User: The target is SixA phosphatase family protein, from Flammeovirgaceae.
Target sequence: MKQVYLIRHAKAEKVFSGFSDFERTLSQKGIFDATRLGGALKQKKVHFDKLYFSPALRTTQTAELLQEQMSLSTGIMEEVPMIYNSSAASLYRFLCQLNDQENVVGIVGHNPALTHFLEFITCEEGIHFPTSGCVQVQFDVSGWEEIMQGLGEIKSMEGMG
Starting binder sequence: DDDDDDDDDDDLDEDDFFNSPIIRYFKKRFKEILKEMEEAEGEDEEEEVREKLRELLREILEDVPERILLPVMSAFYILYKRRLR

Predicted complex (target, then binder):
């Protein structure tokens, strides 16, 4: 049994003159929403074997707020550069190549890749993935390389709207 | 026998765009595995077939260009769904 929590970064500030998209920080609403998400996941007793996140500042800050609220050890936090410019295909390939000892993982990433991946792996349509949204997807497989289109089952949603 | 002449594969990614030797190779390999799954008896044979599927999926992840990865996997989904009907 494998599970992935797909998490879109929390609301970020607009791009200001002199700052790149990569450097956008979370807004005050984003900090509140990410903190609330972390609290909700802790209350559900969610654990991660790994929490993967994009290196953009908004995704890193989201992951750090989750780490704080859920009391996640530093050893399970892992920055993954490819998530910043990912696609549904690259997320699929990344997930398929995970270590089979990791049964429950989180991915803090970006749209449209998260939405497109979610629609591909579950065969659900019309899913809107807001900032601070979290979707738990479960696969009835013994290894990550066995996941295929339509095998993902949505088990829960937080902050989806 | 009868299952082979149905041309279900022709309704899939055998369009002009994905009618390449690499796509046909992986589709053929997947069809063979699905047939072995139907014929497997007991946990030992089922695990052998499952390991063959893992090996095929790893090969696809290594060799198939990213731009066609999802179309290849969608073809497998369609083949798998049709077998279950």
């Amino acid at each position: 049994m494998k599970q992935v929590y797909l998490i879109r970064h929390a609301k970020a500030e607009k791009v200001f003159s002199g700052f790149s998209d990569f450097e956008r920080t979370l807004s005050q609403k984003g900090i509140f929403d990410a903190t609330r998400l972390g609290g909700a996941l802790k209350q559900k007793k969610v654990h991660f074997d790994k929490l993967y996140f994009s290196p953009a500042l908004r995704t890193t800050q989201t992951a750090e707020l989750l780490q704080e609220q859920m009391s996640l050890s530093t050893g399970i936090m892992e920055e993954v550069p490819m998530i910043y410019n990912s696609s549904a295909a690259s997320l699929y390939r990344f997930l398929c190549q995970l270590n089979d000892q990791e049964n429950v993982v989180g991915i803090v990433g970006h749209n449209p890749a998260l939405t497109h991946f979610l629609e591909f792996i579950t065969c659900e349509e019309g899913i809107h993935f807001p900032t601070s949204g979290c979707v738990q997807v479960q696969f009835d497989v013994s290894g990550w390389e066995e996941i295929m289109q339509g095998l993902g089952e949505i088990k829960s949603m937080e902050g989806m709207g | 026998d009868d299952d082979d002449d149905d041309d279900d594969d022709d309704d899939l990614d055998e369009d002009d765009f994905f009618n390449s030797p690499i796509i046909r190779y992986f589709k053929k390999r997947f069809k063979e595995i699905l047939k072995e799954m139907e014929e497997a008896e007991g946990e030992d044979e089922e695990e052998e077939v499952r390991e063959k599927l893992r090996e095929l999926l790893r090969e696809i992840l290594e060799d198939v260009p990213e731009r066609i990865l999802l179309p290849v996997m969608s073809a497998f989904y369609i083949l798998y769904k049709r077998r279950l009907r």
Every effect on binding discussed here comes from a computed interface score, and the structures are modelled too; none of it is measured. Were the binder to carry proline in place of Leu61 and isoleucine in place of Leu69, how would it fare against the target relative to the starting design?

Reply: Leu61 sits in helix 2 of the binder and Leu69 in helix 3. The starting design has no dependable modelled placement on the target, so what either leucine touches is unknown. The double mutant is predicted to be worse than the reference, and the starting design stays the running best. The new pose is no more trustworthy, so contacts can't explain the drop. Proline tends to disrupt helices, which may contribute, but the two substitutions were made together and neither can be blamed alone.

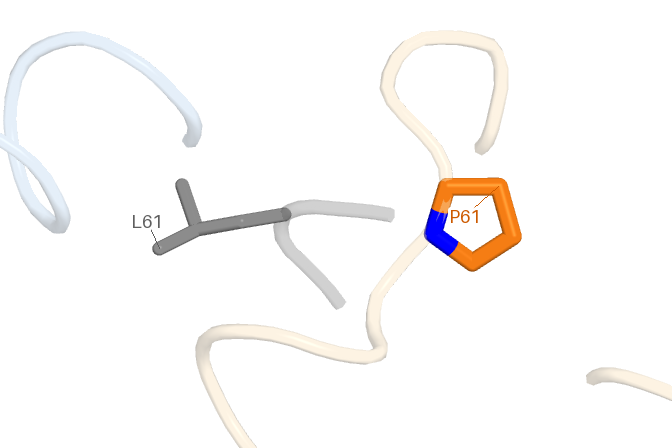
Proline in place of Leu61, with the old side chain gray and the new one orange, the old binder laid onto the new pose; no target residue (these would be blue) is close enough to be drawn. Throughout, dashed lines are the polar contacts of just the one model drawn; the text follows the consensus of the predictions, so the two can differ.

User: Had the starting design been given lysine in place of Glu66, would it have held onto the target more firmly?

Reply: Glu66 is in the loop between helices 2 and 3, and its partners are still unknown for want of a reliable pose. The predicted answer is no, less firmly, so glutamate stays. The substitution swaps a negative charge for a positive one, but the lysine mutant has no reliable pose either, so the model doesn't show which target residue, if any, objects to the change.

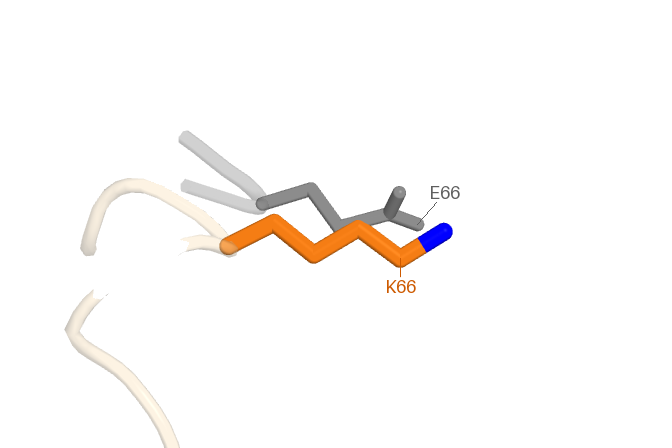
Lysine in place of Glu66, the old binder laid onto the new pose; no target residue is close enough to be drawn.

User: Any binding benefit from alanine in place of Tyr77?

Reply: Tyr77 lies in helix 3, again with no contacts that can be trusted. Yes, a predicted benefit, and the alanine mutant becomes the running best. Ala77 only grazes the target's Met148 and Gln149. Such slight contacts don't account for the gain; all that is certain is that a large aromatic side chain has given way to a very small one.

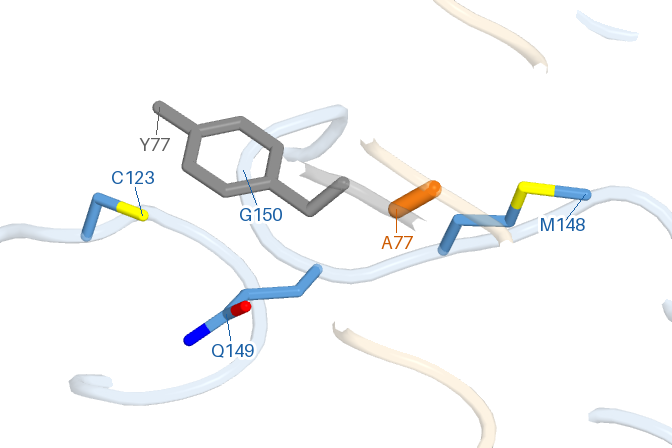
Alanine in place of Tyr77, with the target's Cys123, Met148, Gln149 and Gly150.

User: With Ala77 carried forward, tell me what serine in place of Arg24 does to affinity for the target.

Reply: Arg24, in helix 1, has no lasting contact with the target. The substitution is predicted to leave affinity about unchanged, and it isn't kept. Ser24 makes no lasting contact either. Losing a positive charge here seems to matter little, as one would expect of a residue away from the interface.

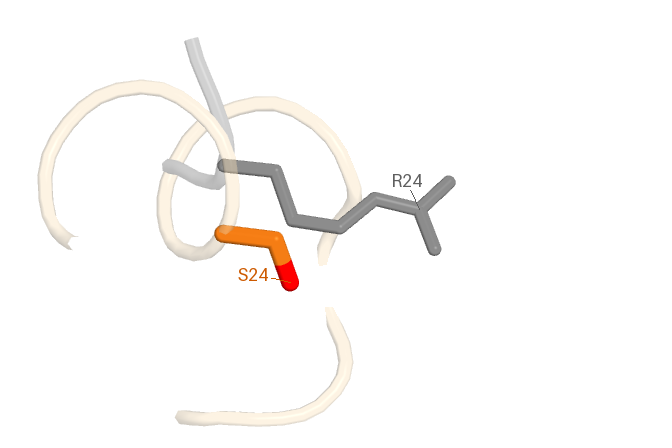
Serine in place of Arg24; no target residue is close enough to be drawn.

User: Were the binder to carry asparagine in place of Asp1 and leucine in place of Glu66, how would it fare relative to the running best?

Reply: Asp1, in the loop at the start of the chain, touches nothing steadily. Glu66 now has a readable setting: it lies against the target's Ala89 and Ser90 and forms a salt bridge with Arg93. Even so, the double mutant is predicted to be better than the reference, and both substitutions are carried forward. Leu66 gives up the salt bridge but packs against Ala89, Ser90 and Arg93, while Asn1 still touches nothing. Elsewhere, the binder's Arg54 gains a hydrogen bond to the target's Ser142. Greater hydrophobic contact at position 66 is a plausible source of the gain, though the pair was never separated.

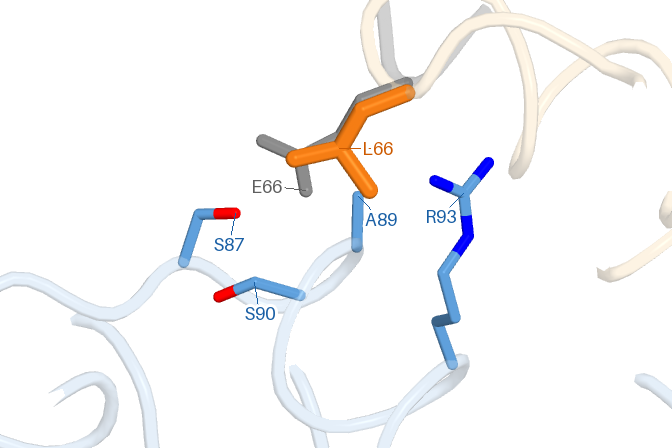
Leucine in place of Glu66, with the target's Ser87, Ala89, Ser90 and Arg93.

User: Had the running best been given leucine in place of Ser74, would it have held on more firmly?

Reply: Ser74, in helix 3, hydrogen-bonds to the target's Gln149. The prediction is no, and by a wide margin: the mutant is much weaker, and serine stays. No reliable pose remains to show where Leu74 goes. A likely reason is that leucine's side chain is bulkier and can't form the hydrogen bond that serine offers Gln149.

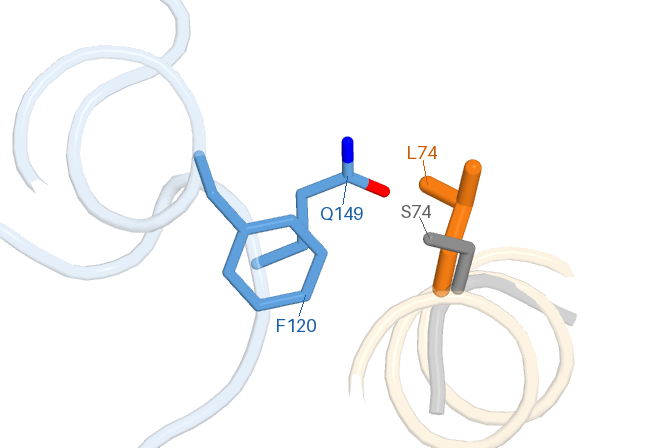
Leucine in place of Ser74, the mutant laid onto the earlier design's pose, with the target's Phe120 and Gln149.

User: Any binding benefit from tyrosine in place of Leu66 together with proline in place of Ala77?

Reply: Leu66 packs against Ala89, Ser90 and Arg93 of the target, and Ala77 rests on Met148. None is predicted. The pair is a serious liability, and neither substitution is kept. The modelled contacts at both positions can no longer be relied on. Proline within helix 3 is a reasonable suspect, but tyrosine is also larger than leucine and more polar, and this mutant can't divide the blame.

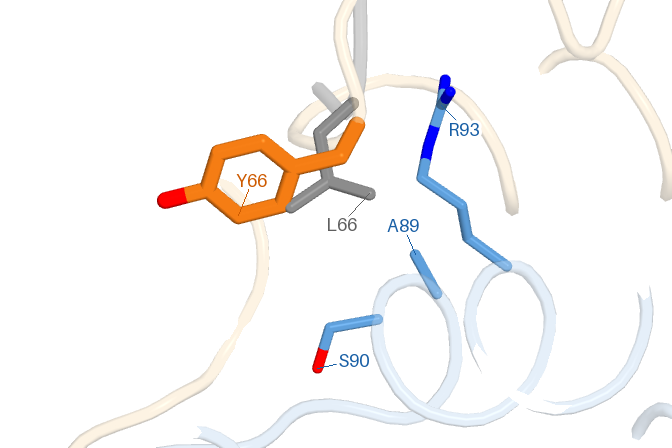
Tyrosine in place of Leu66, with the target's Ala89, Ser90 and Arg93.

User: Tell me what isoleucine in place of Leu61 does to affinity for the target.

Reply: Leu61, in helix 2, packs against the target's Tyr92, Cys96 and Glu145, and its backbone hydrogen-bonds to Arg93. The substitution is predicted to raise affinity, and Ile61 is carried forward. The backbone hydrogen bond survives, and the side chain now packs on Arg93, Cys96, Gln97 and Glu145. Isoleucine is as hydrophobic as leucine and about the same size but differently shaped, so a better fit is possible. The modest reshuffling of contacts doesn't prove it.

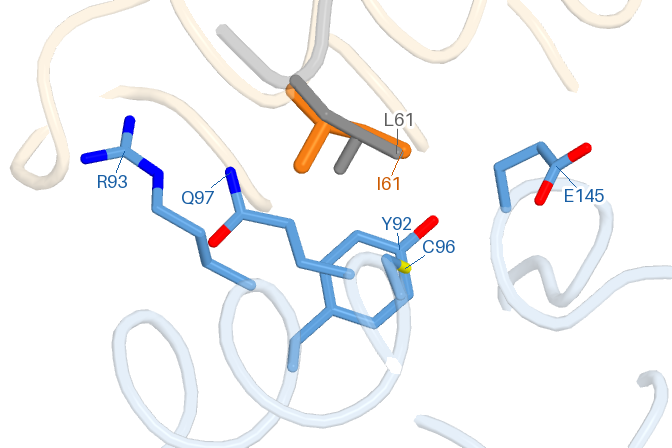
Isoleucine in place of Leu61, with the target's Tyr92, Arg93, Cys96, Gln97 and Glu145.

User: Were the binder to carry asparagine in place of Arg54 and valine in place of Leu66, how would it fare relative to the running best?

Reply: Arg54, in helix 2, lies along Glu145 and Glu146 of the target, while Leu66 covers Ala89, Ser90 and Arg93. The double mutant is predicted to be far worse than the reference, so both old residues stay. It has no trustworthy pose. Asparagine lacks the positive charge that suits two glutamates, and valine is smaller than leucine; either loss could matter, and the result doesn't say which does.

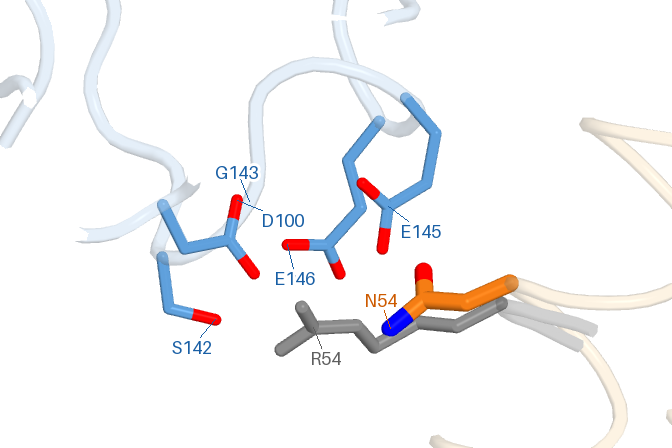
Asparagine in place of Arg54, the mutant laid onto the earlier design's pose, with the target's Asp100, Ser142, Gly143, Glu145 and Glu146.

User: Had the running best been given arginine in place of Tyr80, would it have held on more firmly?

Reply: Tyr80, in helix 3, has no lasting target contact. The prediction is no, about as firmly as before, and the substitution isn't kept. Arg80 brushes against Met148, while the binder's Leu57 loses its own packing on that same methionine. A small gain offset by a small loss would fit the level result.

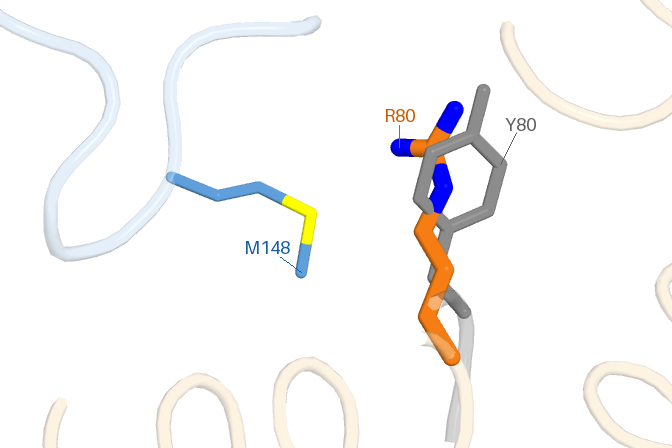
Arginine in place of Tyr80, with the target's Met148.

User: Any binding benefit from tyrosine in place of Ala77, which restores the residue the starting design had there?

Reply: Ala77 packs on the target's Met148. No benefit is predicted; in this setting tyrosine is a severe liability, and alanine stays. The mutant has no reliable pose. Tyrosine needs much more room than alanine, so crowding is possible, but the model can't confirm it.

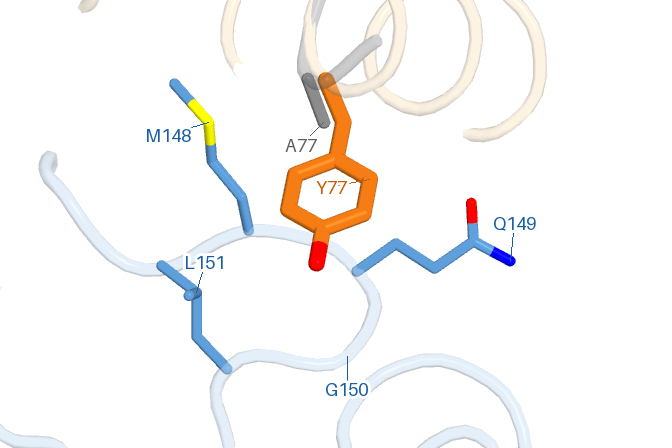
Tyrosine in place of Ala77, with the target's Met148, Gln149, Gly150 and Leu151.

User: Tell me what aspartate in place of Glu62, combined with that same tyrosine in place of Ala77, does to affinity.

Reply: Glu62, in helix 2, makes only light contact with the target's Arg93 and Gln97; Ala77 still packs on Met148. The pair is predicted to lower affinity sharply, and neither substitution is kept. Once more there is no dependable pose. Tyr77 alone already did comparable harm in this same background, so the result says little about aspartate, which keeps the negative charge on a shorter side chain.

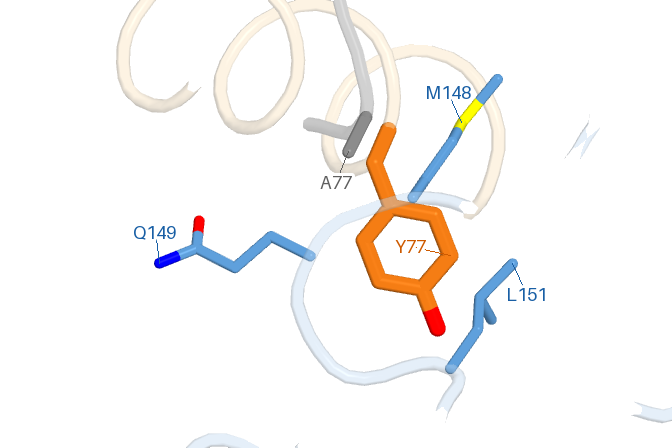
Tyrosine in place of Ala77, the mutant laid onto the earlier design's pose, with the target's Met148, Gln149 and Leu151.

User: Were the binder to carry valine in place of Asp2, how would it fare relative to the running best?

Reply: Asp2 is in the leading loop and has no steady contact with the target. The mutant is predicted to be on par with the reference, and aspartate stays. Val2 finds no steady contact either, so swapping a charged residue for a hydrophobic one here appears to go unnoticed.

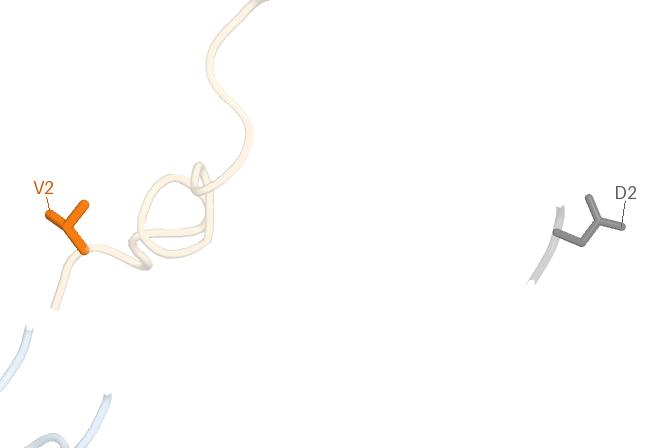
Valine in place of Asp2, the old binder laid onto the new pose; no target residue is close enough to be drawn.

User: Had the running best been given tyrosine in place of Ala77 and arginine in place of Tyr80 at once, would it have held on more firmly?

Reply: Ala77 packs on Met148, and Tyr80 has no lasting contact. The prediction is yes, far more firmly, and both substitutions are carried forward. Tyr77 now packs on the target's Cys123 and Gln149. Arg80 packs on Met148 and Leu151, and its side chain hydrogen-bonds to the backbone of Gln149. Nearby, Ile61 gains packing on Tyr92, and Met73 on Phe120 and Met148. In exchange, Arg54 and Arg58 lose packing on Glu145, and Ile61 loses it on Arg93. In this same background, Arg80 alone changed little and Tyr77 alone was very harmful, so the benefit belongs to the combination. Perhaps replacing Tyr80 spares the site a second bulky aromatic ring beside Tyr77.

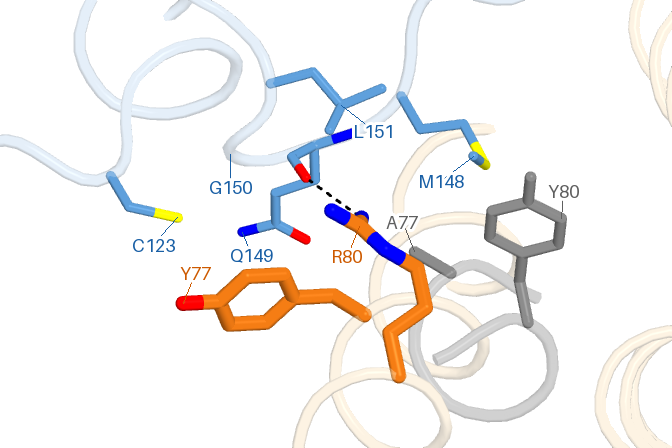
Tyrosine in place of Ala77 and arginine in place of Tyr80, with the target's Cys123, Met148, Gln149, Gly150 and Leu151.

User: Any binding benefit from phenylalanine in place of Ile61 together with arginine in place of Pro65?

Reply: Ile61 packs on the target's Tyr92, Cys96 and Gln97, with its backbone hydrogen-bonded to Arg93. Pro65, in the loop, lightly meets Arg93. None is predicted: the pair is a heavy liability, and both old residues stay. No reliable pose survives. Phenylalanine is bulkier than isoleucine, and Arg65 would bring a positive charge near the target's own Arg93. Either could hurt, and they weren't tried apart.

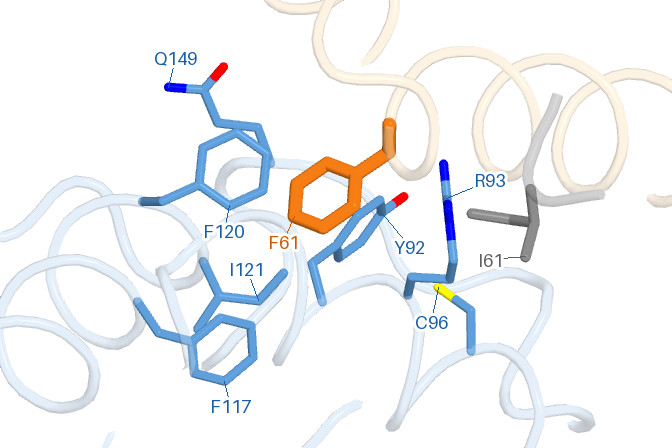
Phenylalanine in place of Ile61, the mutant laid onto the earlier design's pose, with the target's Tyr92, Arg93, Cys96, Phe117, Phe120, Ile121 and Gln149.

User: Which design is the overall best, then?

Reply: It is the mutant that paired Tyr77 with Arg80. Relative to the starting design it carries Asn1, Ile61, Leu66 and Arg80, with position 77 back to its original tyrosine. It is predicted to bind far better than the start, and its modelled interface is confident.
Final binder sequence: NDDDDDDDDDDLDEDDFFNSPIIRYFKKRFKEILKEMEEAEGEDEEEEVREKLRELLREIIEDVPLRILLPVMSAFYILRKRRLR

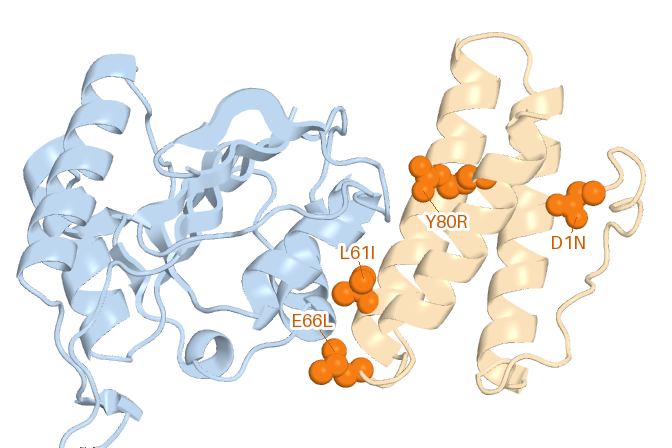
The whole final complex, with the target pale blue, the binder pale orange, and the side chains that differ from the start shown as orange spheres.

User: What does this target want from a binder?

Reply: The predictions favor a hydrophobic core flanked by well-placed polar and charged groups. In the core, Leu57, Ile61, Leu66, Leu69, Leu70 and Met73 cover a surface that includes the target's Ala88, Ala89, Tyr92, Cys96, Phe120 and Met148. Position 61 favors isoleucine over leucine; proline and phenylalanine there both appeared in losing pairs. Position 66 seems to favor leucine: lysine did worse in the original background, and tyrosine and valine each failed alongside another substitution.

At the edge, positive side chains suit the target's acidic patch, where Arg54 and Arg58 form salt bridges with Glu146 and Glu145. Position 74 favors a small side chain that can hydrogen-bond to Gln149, and leucine there is strongly disfavored. Positions 77 and 80 should be chosen together: tyrosine at 77 is favored with arginine at 80, but not with tyrosine there. The backbones of Ile61 and Val64 also hydrogen-bond to Arg93, so the end of helix 2 and the loop after it are best left undisturbed.

What to avoid, on these predictions, is proline within the interface helices, though it was only tried in pairs, and extra positive charge near Arg93. Substitutions at positions 2 and 24, away from the interface, offer little either way.